# Substitutions in a minibinder against a VapC family toxin

The target was a bacterial VapC family toxin from a type II toxin-antitoxin system.

Target sequence: MIILDTHTLIWFIMNDVKLSNNAKKLVVSSEAVFVSVATLWEIAIKMSIGKLSLDGDFDDLFPAQLLANELKVLPIHVDHLSQVSQLPLHHRDPFDRLIIAQGMVENMPIISRDAAFDAYPVKRIW

Starting binder sequence: MKYLERLLAKLSDEEQATLLKLTIEVLKEEGAPPKMIERAERMLSRVEARIAEKEAEEAEEAQ

Co-folded model of the target and the binder:
Amino acid sequence: MIILDTHTLIWFIMNDVKLSNNAKKLVVSSEAVFVSVATLWEIAIKMSIGKLSLDGDFDDLFPAQLLANELKVLPIHVDHLSQVSQLPLHHRDPFDRLIIAQGMVENMPIISRDAAFDAYPVKRIW
Amino acid sequence: MKYLERLLAKLSDEEQATLLKLTIEVLKEEGAPPKMIERAERMLSRVEARIAEKEAEEAEEAQ
């Protein structure tokens, strides 16, 4: 089981060259690939304030893309919230810290280009 | 954003408060319109009031 960070999901959906070949292989070949509710929330916010532009609106893109690519939604549980509250602030992005906490609690590798994740006790793959 | 609203409806008040706090932080960092930040802050305040009300009820029941 693996979890995608926000940029990985965006680059996968957009077929962006910034997605590494290894990451692309893992998303396609893995039996269980998760996307956090936090990632979906972050994308929706950034689209609403004009900081992220995709081909289509959120409600048209994301249900369809998650289904078409067999991506599972990882809910936010109380254990995830407890873990994020205890994380040191090495990473300034609070959504990324929540995703890191989820990876720690669920014991899932995180597919992320961001080496700042390596400051935490979580496995990052790129 | 009907899809995201359905997913969020399953969250407890504490989980909603956490997401709203993260939302406000990102909105301020990204320079979102003040009215959007104010709306998110009002939503958080309402959720926090519900949490405080539940905690008061639970403390009474534990007496």

All structures and changes in binding described here were predicted by computation, and none was checked by experiment.

## L7N, E15R, L19F and L22Y

Four binder residues changed together. In helix 1, L7 had rested against target V73; in helix 2, E15 had touched target L81, L19 target W41 and I76, and L22 target P94. Predicted affinity was lower, so the starting sequence remained the working design. The variant could not be placed reliably on the target, and no single substitution could be blamed.

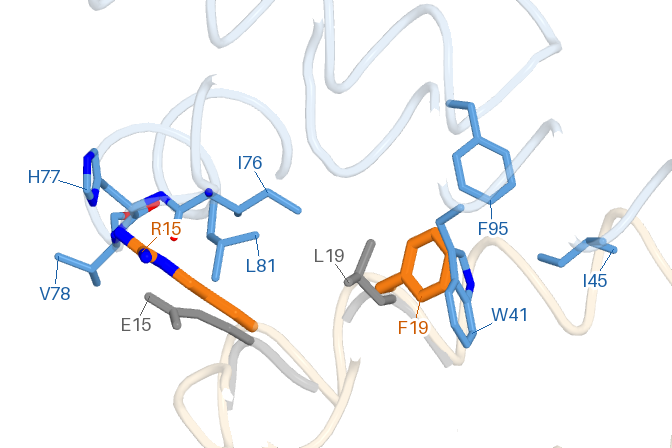
L19F and E15R overlaid on the earlier pose near target W41, I76 and L81, with old side chains gray, new ones orange and target residues blue. Each close-up shows one of several predicted models, with close polar atoms joined by dashes; the discussion ignores those that don't recur across predictions.

## L4V, L8M, L19Y and E29Q

Binder L4, L8 and L19 had all leaned on target W41, while binder E29 had formed a salt bridge with target R92. Replacing all four gave a design that was inferior by the score, and it was dropped. Its binding geometry was uncertain. Disturbed packing around the tryptophan or the loss of a charge may have contributed.

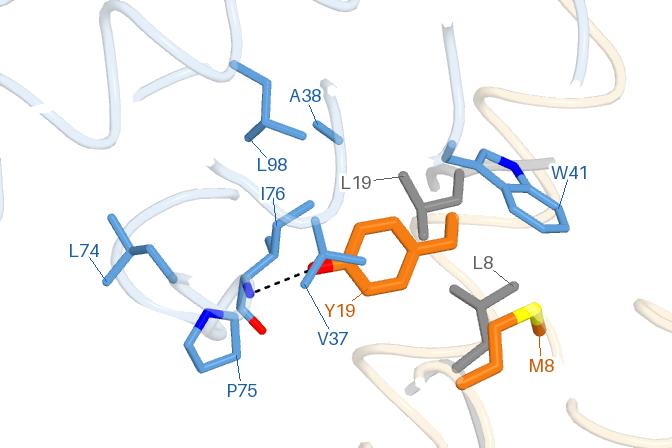
L19Y and L8M near target V37, W41 and I76.

## K21R

Binder K21, in helix 2, had no lasting contact with the target. With arginine there, predicted affinity was about the same, and lysine was retained. Arginine found no steady partner either, as might be expected of an exchange that preserved charge outside the interface.

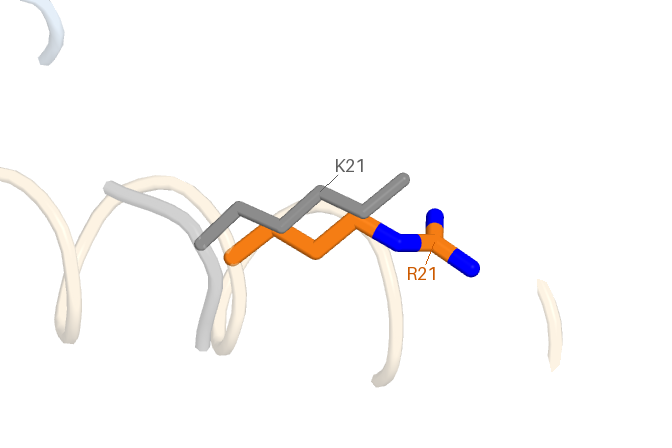
K21R, with no target residue close enough to show.

## L19F

This design changed only binder L19, the helix 2 neighbor of target W41 and I76. It was level with the working design by the score and was not kept. Phenylalanine preserved both contacts and also reached target A38, F95 and L98. Among other shifts, however, binder T23 lost its hydrogen bond to target W41. The site apparently accepted a larger hydrophobic group, with gains and losses canceling out.

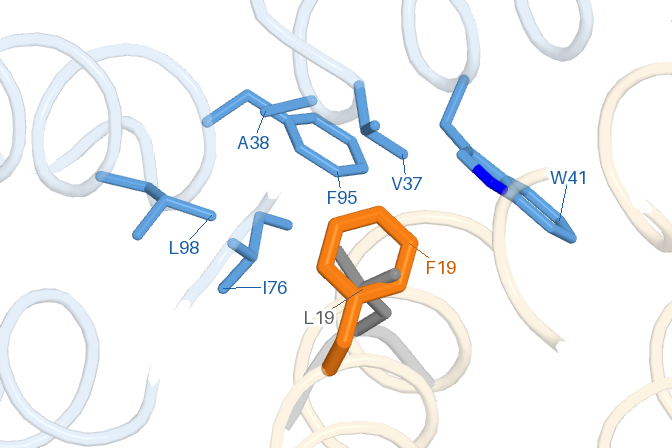
L19F among target A38, W41, I76, F95 and L98.

## L8E, L22Y, E29S and E30Q

Before these substitutions, binder L8 had touched target W41, and binder L22, E29 and E30 had met target P94, R92 and I49, respectively. Predicted affinity was lower, and the working design stood. No dependable model of the complex emerged. Putting a charge in place of a packing leucine could have been costly, but that effect was not isolated.

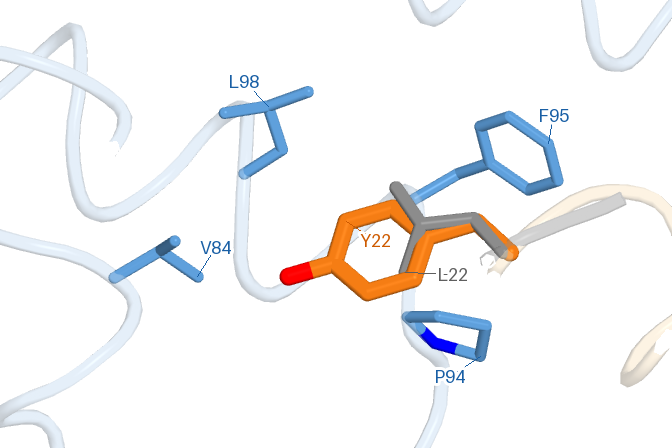
L22Y near target V84, P94, F95 and L98.

## T18I

Binder T18 in helix 2, which lay against target L81, became isoleucine, another branched residue but one without a hydroxyl. Predicted affinity was essentially unchanged, so threonine stayed. The new contacts could not be established with confidence, but extra hydrophobicity alone seemed to offer little here.

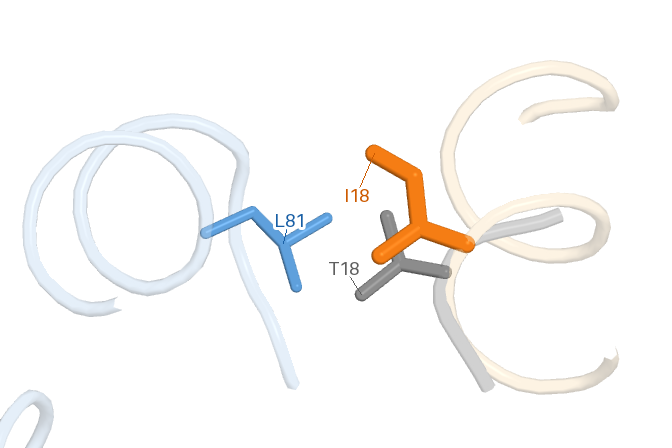
T18I beside target L81.

## E15P

Proline replaced binder E15, which had touched target L81 from near the start of helix 2. Predicted affinity was much higher, and this became the working design.

P15 kept the contact with target L81 and added I76 and H77. Elsewhere, binder Y3 gained packing against target F58 and a backbone hydrogen bond to target D59, while binder M1 lost its own bond to D59. Proline is often tolerated in the first turn of a helix, where its missing amide hydrogen matters little. It may have stiffened this turn while offering the target a compact nonpolar ring.

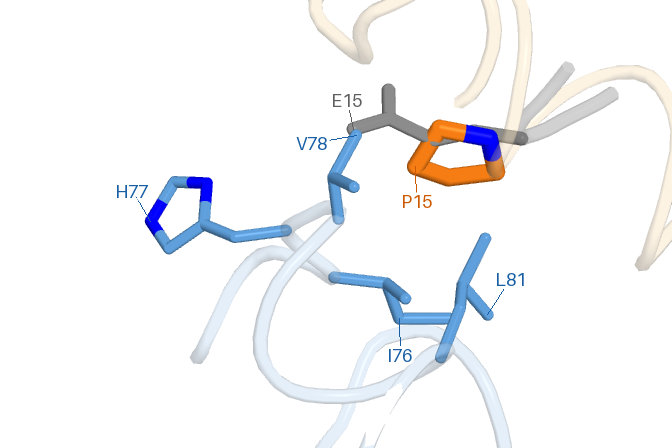
E15P near target I76, H77, V78 and L81.

## M1F, L4F, P15Q and T23A

Binder M1 and L4 had shared target A44 and F58, binder P15 had met target I76, H77 and L81, and binder T23 had hydrogen-bonded to target W41. With all four replaced, the design was far inferior by the score and was discarded. Its placement was unresolved. Crowding by two aromatic rings, removal of the proline and loss of the threonine hydroxyl were all plausible causes.

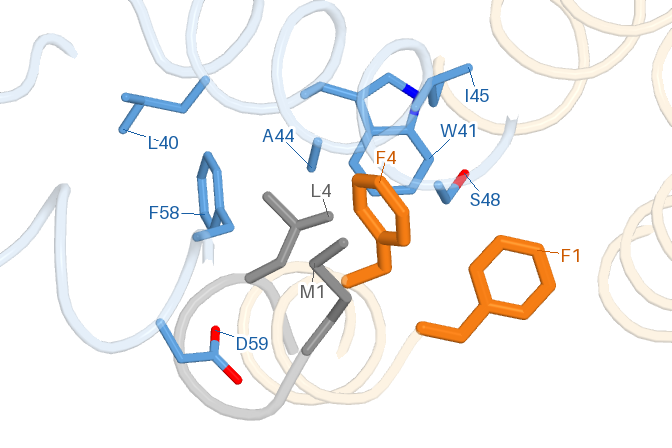
L4F and M1F near target W41, A44, S48 and F58.

## M43R

In helix 3, binder M43 had made no consistent contact with the target. Substituting arginine left predicted affinity about where it was, and the change was not adopted. R43 also lacked a steady partner, which suggested that this position contributed little to the interface.

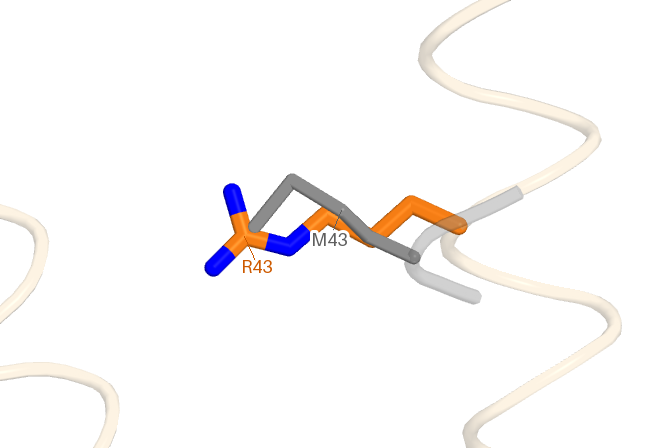
M43R, with no target residue near enough to be drawn.

## L19A

Binder L19, packed against target W41 and I76, was shortened to alanine. Predicted affinity was much lower, so leucine remained. Although the variant had no trustworthy bound model, the contrast with the tolerated phenylalanine suggested that this position needed a substantial hydrophobic side chain. A methyl group probably left the space unfilled.

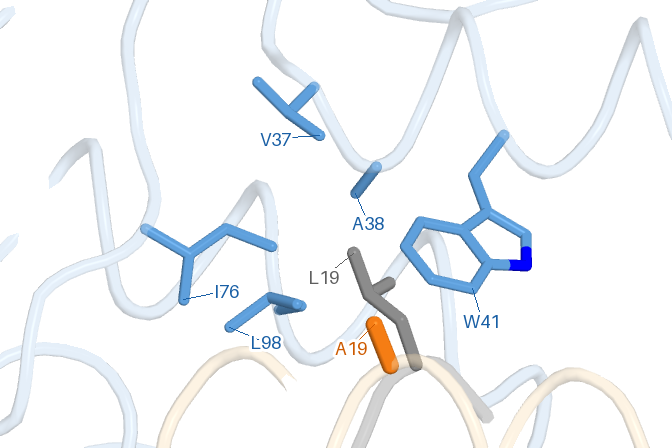
L19A near target A38, W41 and I76.

## L11Y

Tyrosine replaced binder L11, which had contacted target V37 and P75 from the loop between helices 1 and 2. By the score the design was far inferior, and it was set aside.

Y11 kept both contacts, added target I76 and hydrogen-bonded to its backbone. Meanwhile, binder M1 lost target S48 and F58, and binder E14 lost target V78. The local contacts did not explain the result, though the larger ring may have shifted how the whole binder sat.

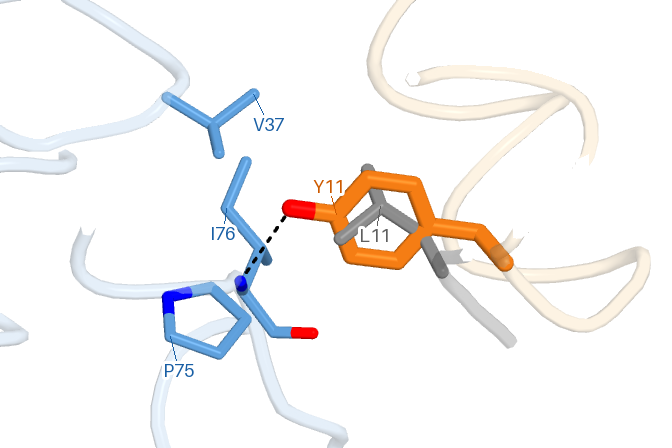
L11Y beside target V37, P75 and I76.

## P15Y

Binder P15, nestled against target I76, H77 and L81, was exchanged for tyrosine. Predicted affinity was far lower, and proline was kept. The tyrosine's contacts could not be assigned reliably. Since proline had also outperformed glutamate, its compact shape or backbone constraint probably mattered more than the mere absence of charge.

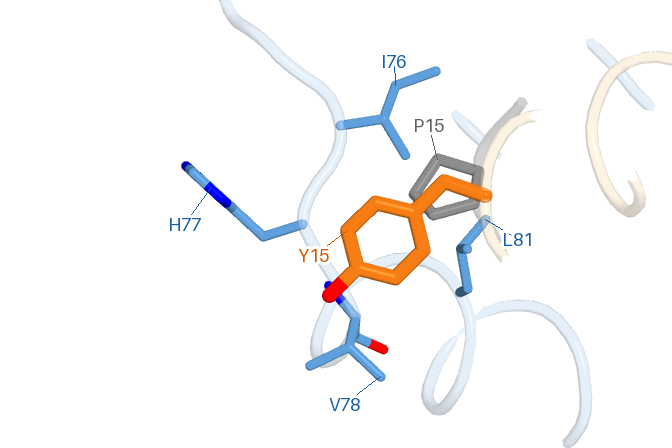
P15Y near target I76, H77, V78 and L81.

## L4Q, L22F, E30F and A32L

Binder L4 had contacted target W41, A44 and F58, and binder L22 target P94 and F95. Binder E30 had formed a salt bridge with target K51, while A32, in a binder loop, had only grazed target I49. The combined substitutions were far inferior by the score and were abandoned. With no clear bound arrangement, the polar group at position 4, the added bulk and the missing charge all remained possible causes.

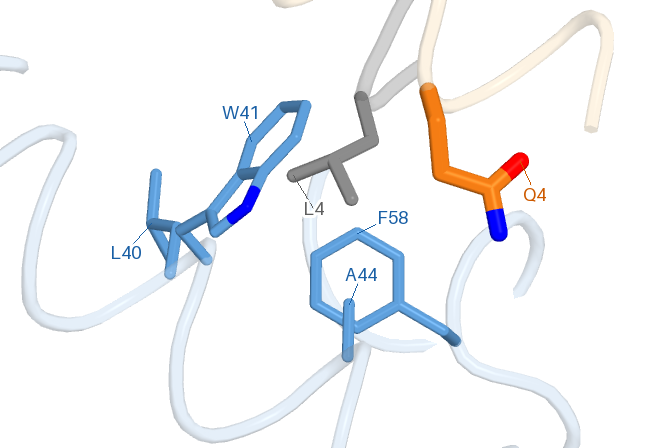
L4Q superimposed on the earlier pose near target L40, W41, A44 and F58.

## V26T

In helix 2, binder V26 had rested on target I45. Threonine made no appreciable difference to predicted affinity, and valine stayed. T26 touched the same isoleucine, so the similar branched shape apparently sufficed despite the added hydroxyl.

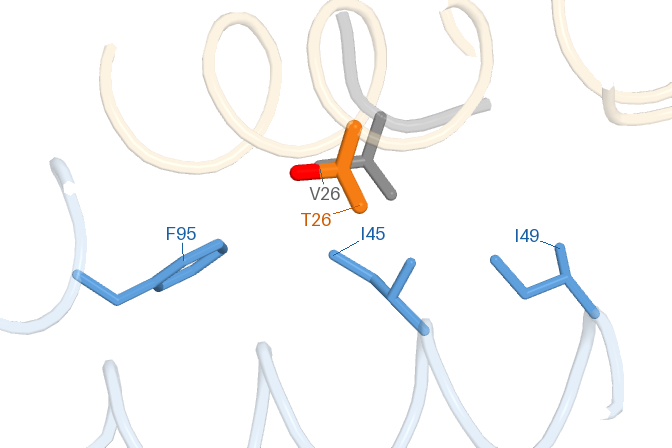
V26T near target I45, I49 and F95.

## L7Y

Binder L7 in helix 1, which lay against target L40 in the working design, became tyrosine. Much lower predicted affinity followed, and the design was rejected.

Y7 instead touched target V37 and hydrogen-bonded to the backbone of target I76. Binder M1 lost target S48 and F58, and binder K2 lost its backbone bond to target D59. As at position 11, accommodating tyrosine may have unsettled the binder's N-terminus, outweighing a new hydrogen bond.

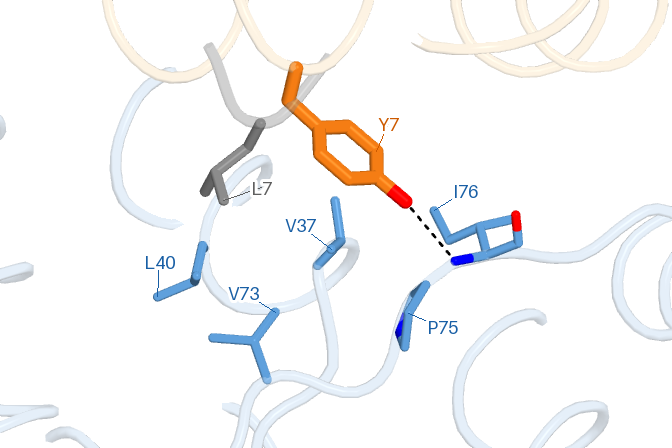
L7Y near target V37, L40 and I76.

## L7M, L11M, L19M and L22M

Four binder leucines became methionines. L7 had met target L40, L11 target V37 and P75, L19 target W41 and I76, and L22 target P94 and F95. The result was inferior by the score and was not carried forward.

All four methionines still touched the target, with M19 adding target A38 and M22 adding target L98, but binder M1 and Y3 both lost target F58. Methionine is more flexible than leucine, and ordering four such chains may have cost more than their packing returned.

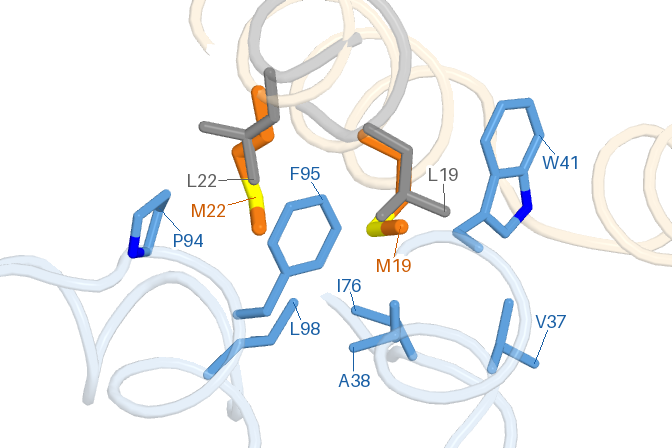
L19M and L22M near target A38, W41, I76, P94, F95 and L98.

## L4A

Alanine replaced binder L4, which had contacted target W41, A44 and F58 from helix 1. This design was far superior by the score and became the working design.

A4 still touched target W41 and F58. Binder M1 and E5 now reached target W41 too, and M1 regained its backbone hydrogen bond to target D59, though it lost target F58. The smaller side chain probably let the start of the helix settle more comfortably. Valine, phenylalanine and glutamine had appeared here only alongside other substitutions, so their individual effects were unknown.

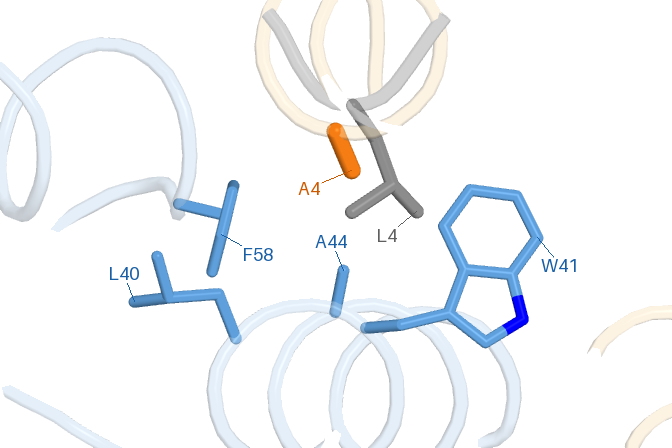
L4A near target L40, W41, A44 and F58.

## Y3L

Binder Y3 in helix 1 had packed against target F58, P63 and L66, with a backbone hydrogen bond to target D59. With leucine in its place, predicted affinity was lower, and tyrosine was retained. L3 kept the bond and traded target L66 for F62, while binder M1 and E5 lost target W41. The broad aromatic ring may have helped position the neighboring residues.

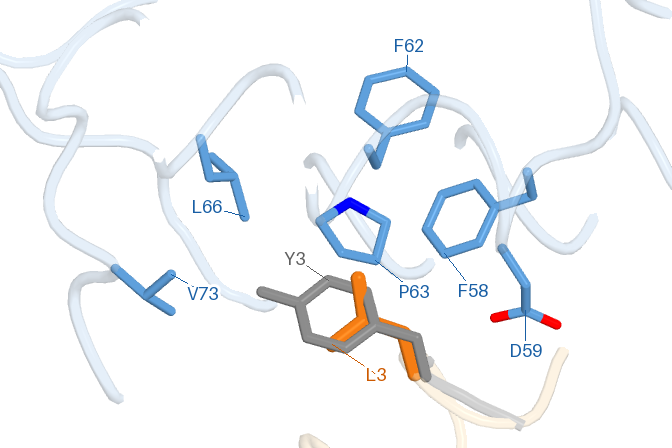
Y3L near target F58, D59, F62, P63 and L66.

## T18Y, L22A, P34Q and R46E

In helix 2, binder T18 had touched target L81, and binder L22 target P94 and F95. Binder P34 and R46, in helix 3, had no persistent target contacts. Predicted affinity was higher with the four substitutions, and all entered the working design.

Y18 spread across target L81, V84, P94 and L98 and hydrogen-bonded to the P94 backbone. A22 kept both of leucine's partners, binder L19 gained target F95, and binder Q34 and E46 remained without steady contacts. Positions 18 and 22 lie one helical turn apart, so alanine may have made room for tyrosine, although none of the four substitutions was tested alone.

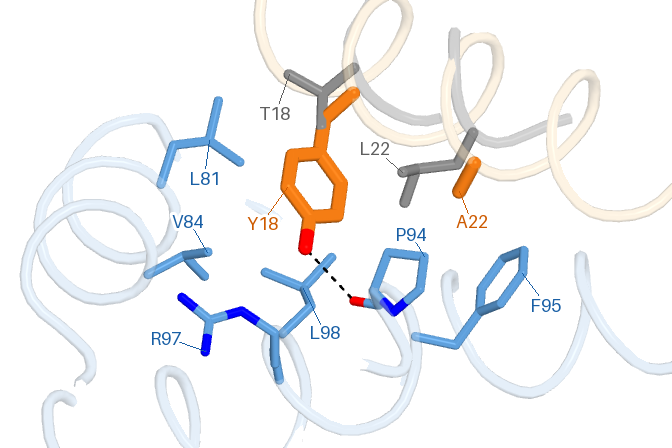
T18Y and L22A near target L81, V84, P94, F95 and L98.

## The resulting design

The best design combined L4A, E15P, T18Y, L22A, P34Q and R46E. Its predicted affinity was much higher than that of the starting binder, and its interface was modelled with confidence.

Final binder sequence: MKYAERLLAKLSDEPQAYLLKATIEVLKEEGAPQKMIERAERMLSEVEARIAEKEAEEAEEAQ

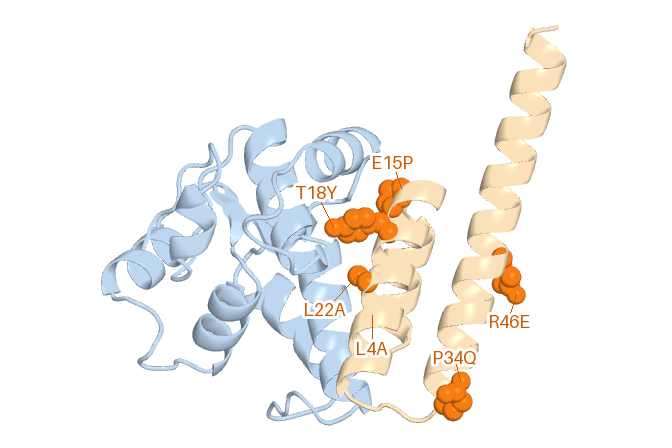
The final complex, with the target pale blue, the binder pale orange and side chains that differ from the start shown as orange spheres.

## What the predictions favored

The predictions favored a largely hydrophobic binder face, built mainly from helices 1 and 2 around target W41. At the binder's N-terminus, they preferred aromatic Y3 and small A4 against target F58, with backbone hydrogen bonds to target D59. Leucine suited binder positions 7 and 11, while position 19 needed hydrophobic bulk, supplied about equally well by leucine or phenylalanine. Binder L8 and the hydrogen-bonding T23 also met target W41, though neither was varied alone.

Along helix 2, the predictions strongly favored proline at position 15, against target I76, H77 and L81. Tyrosine at 18 and alanine at 22 were favored near target P94 as part of a group. Binder position 26 accepted valine or threonine, and binder E30 supplied a salt bridge to target K51.

The predictions argued against tyrosine at binder positions 7, 11 or 15, leucine at 3, alanine at 19, and wholesale replacement of interface leucines with methionine. Extra contacts did not reliably raise predicted affinity; matching side-chain size and shape to each site appeared to matter more.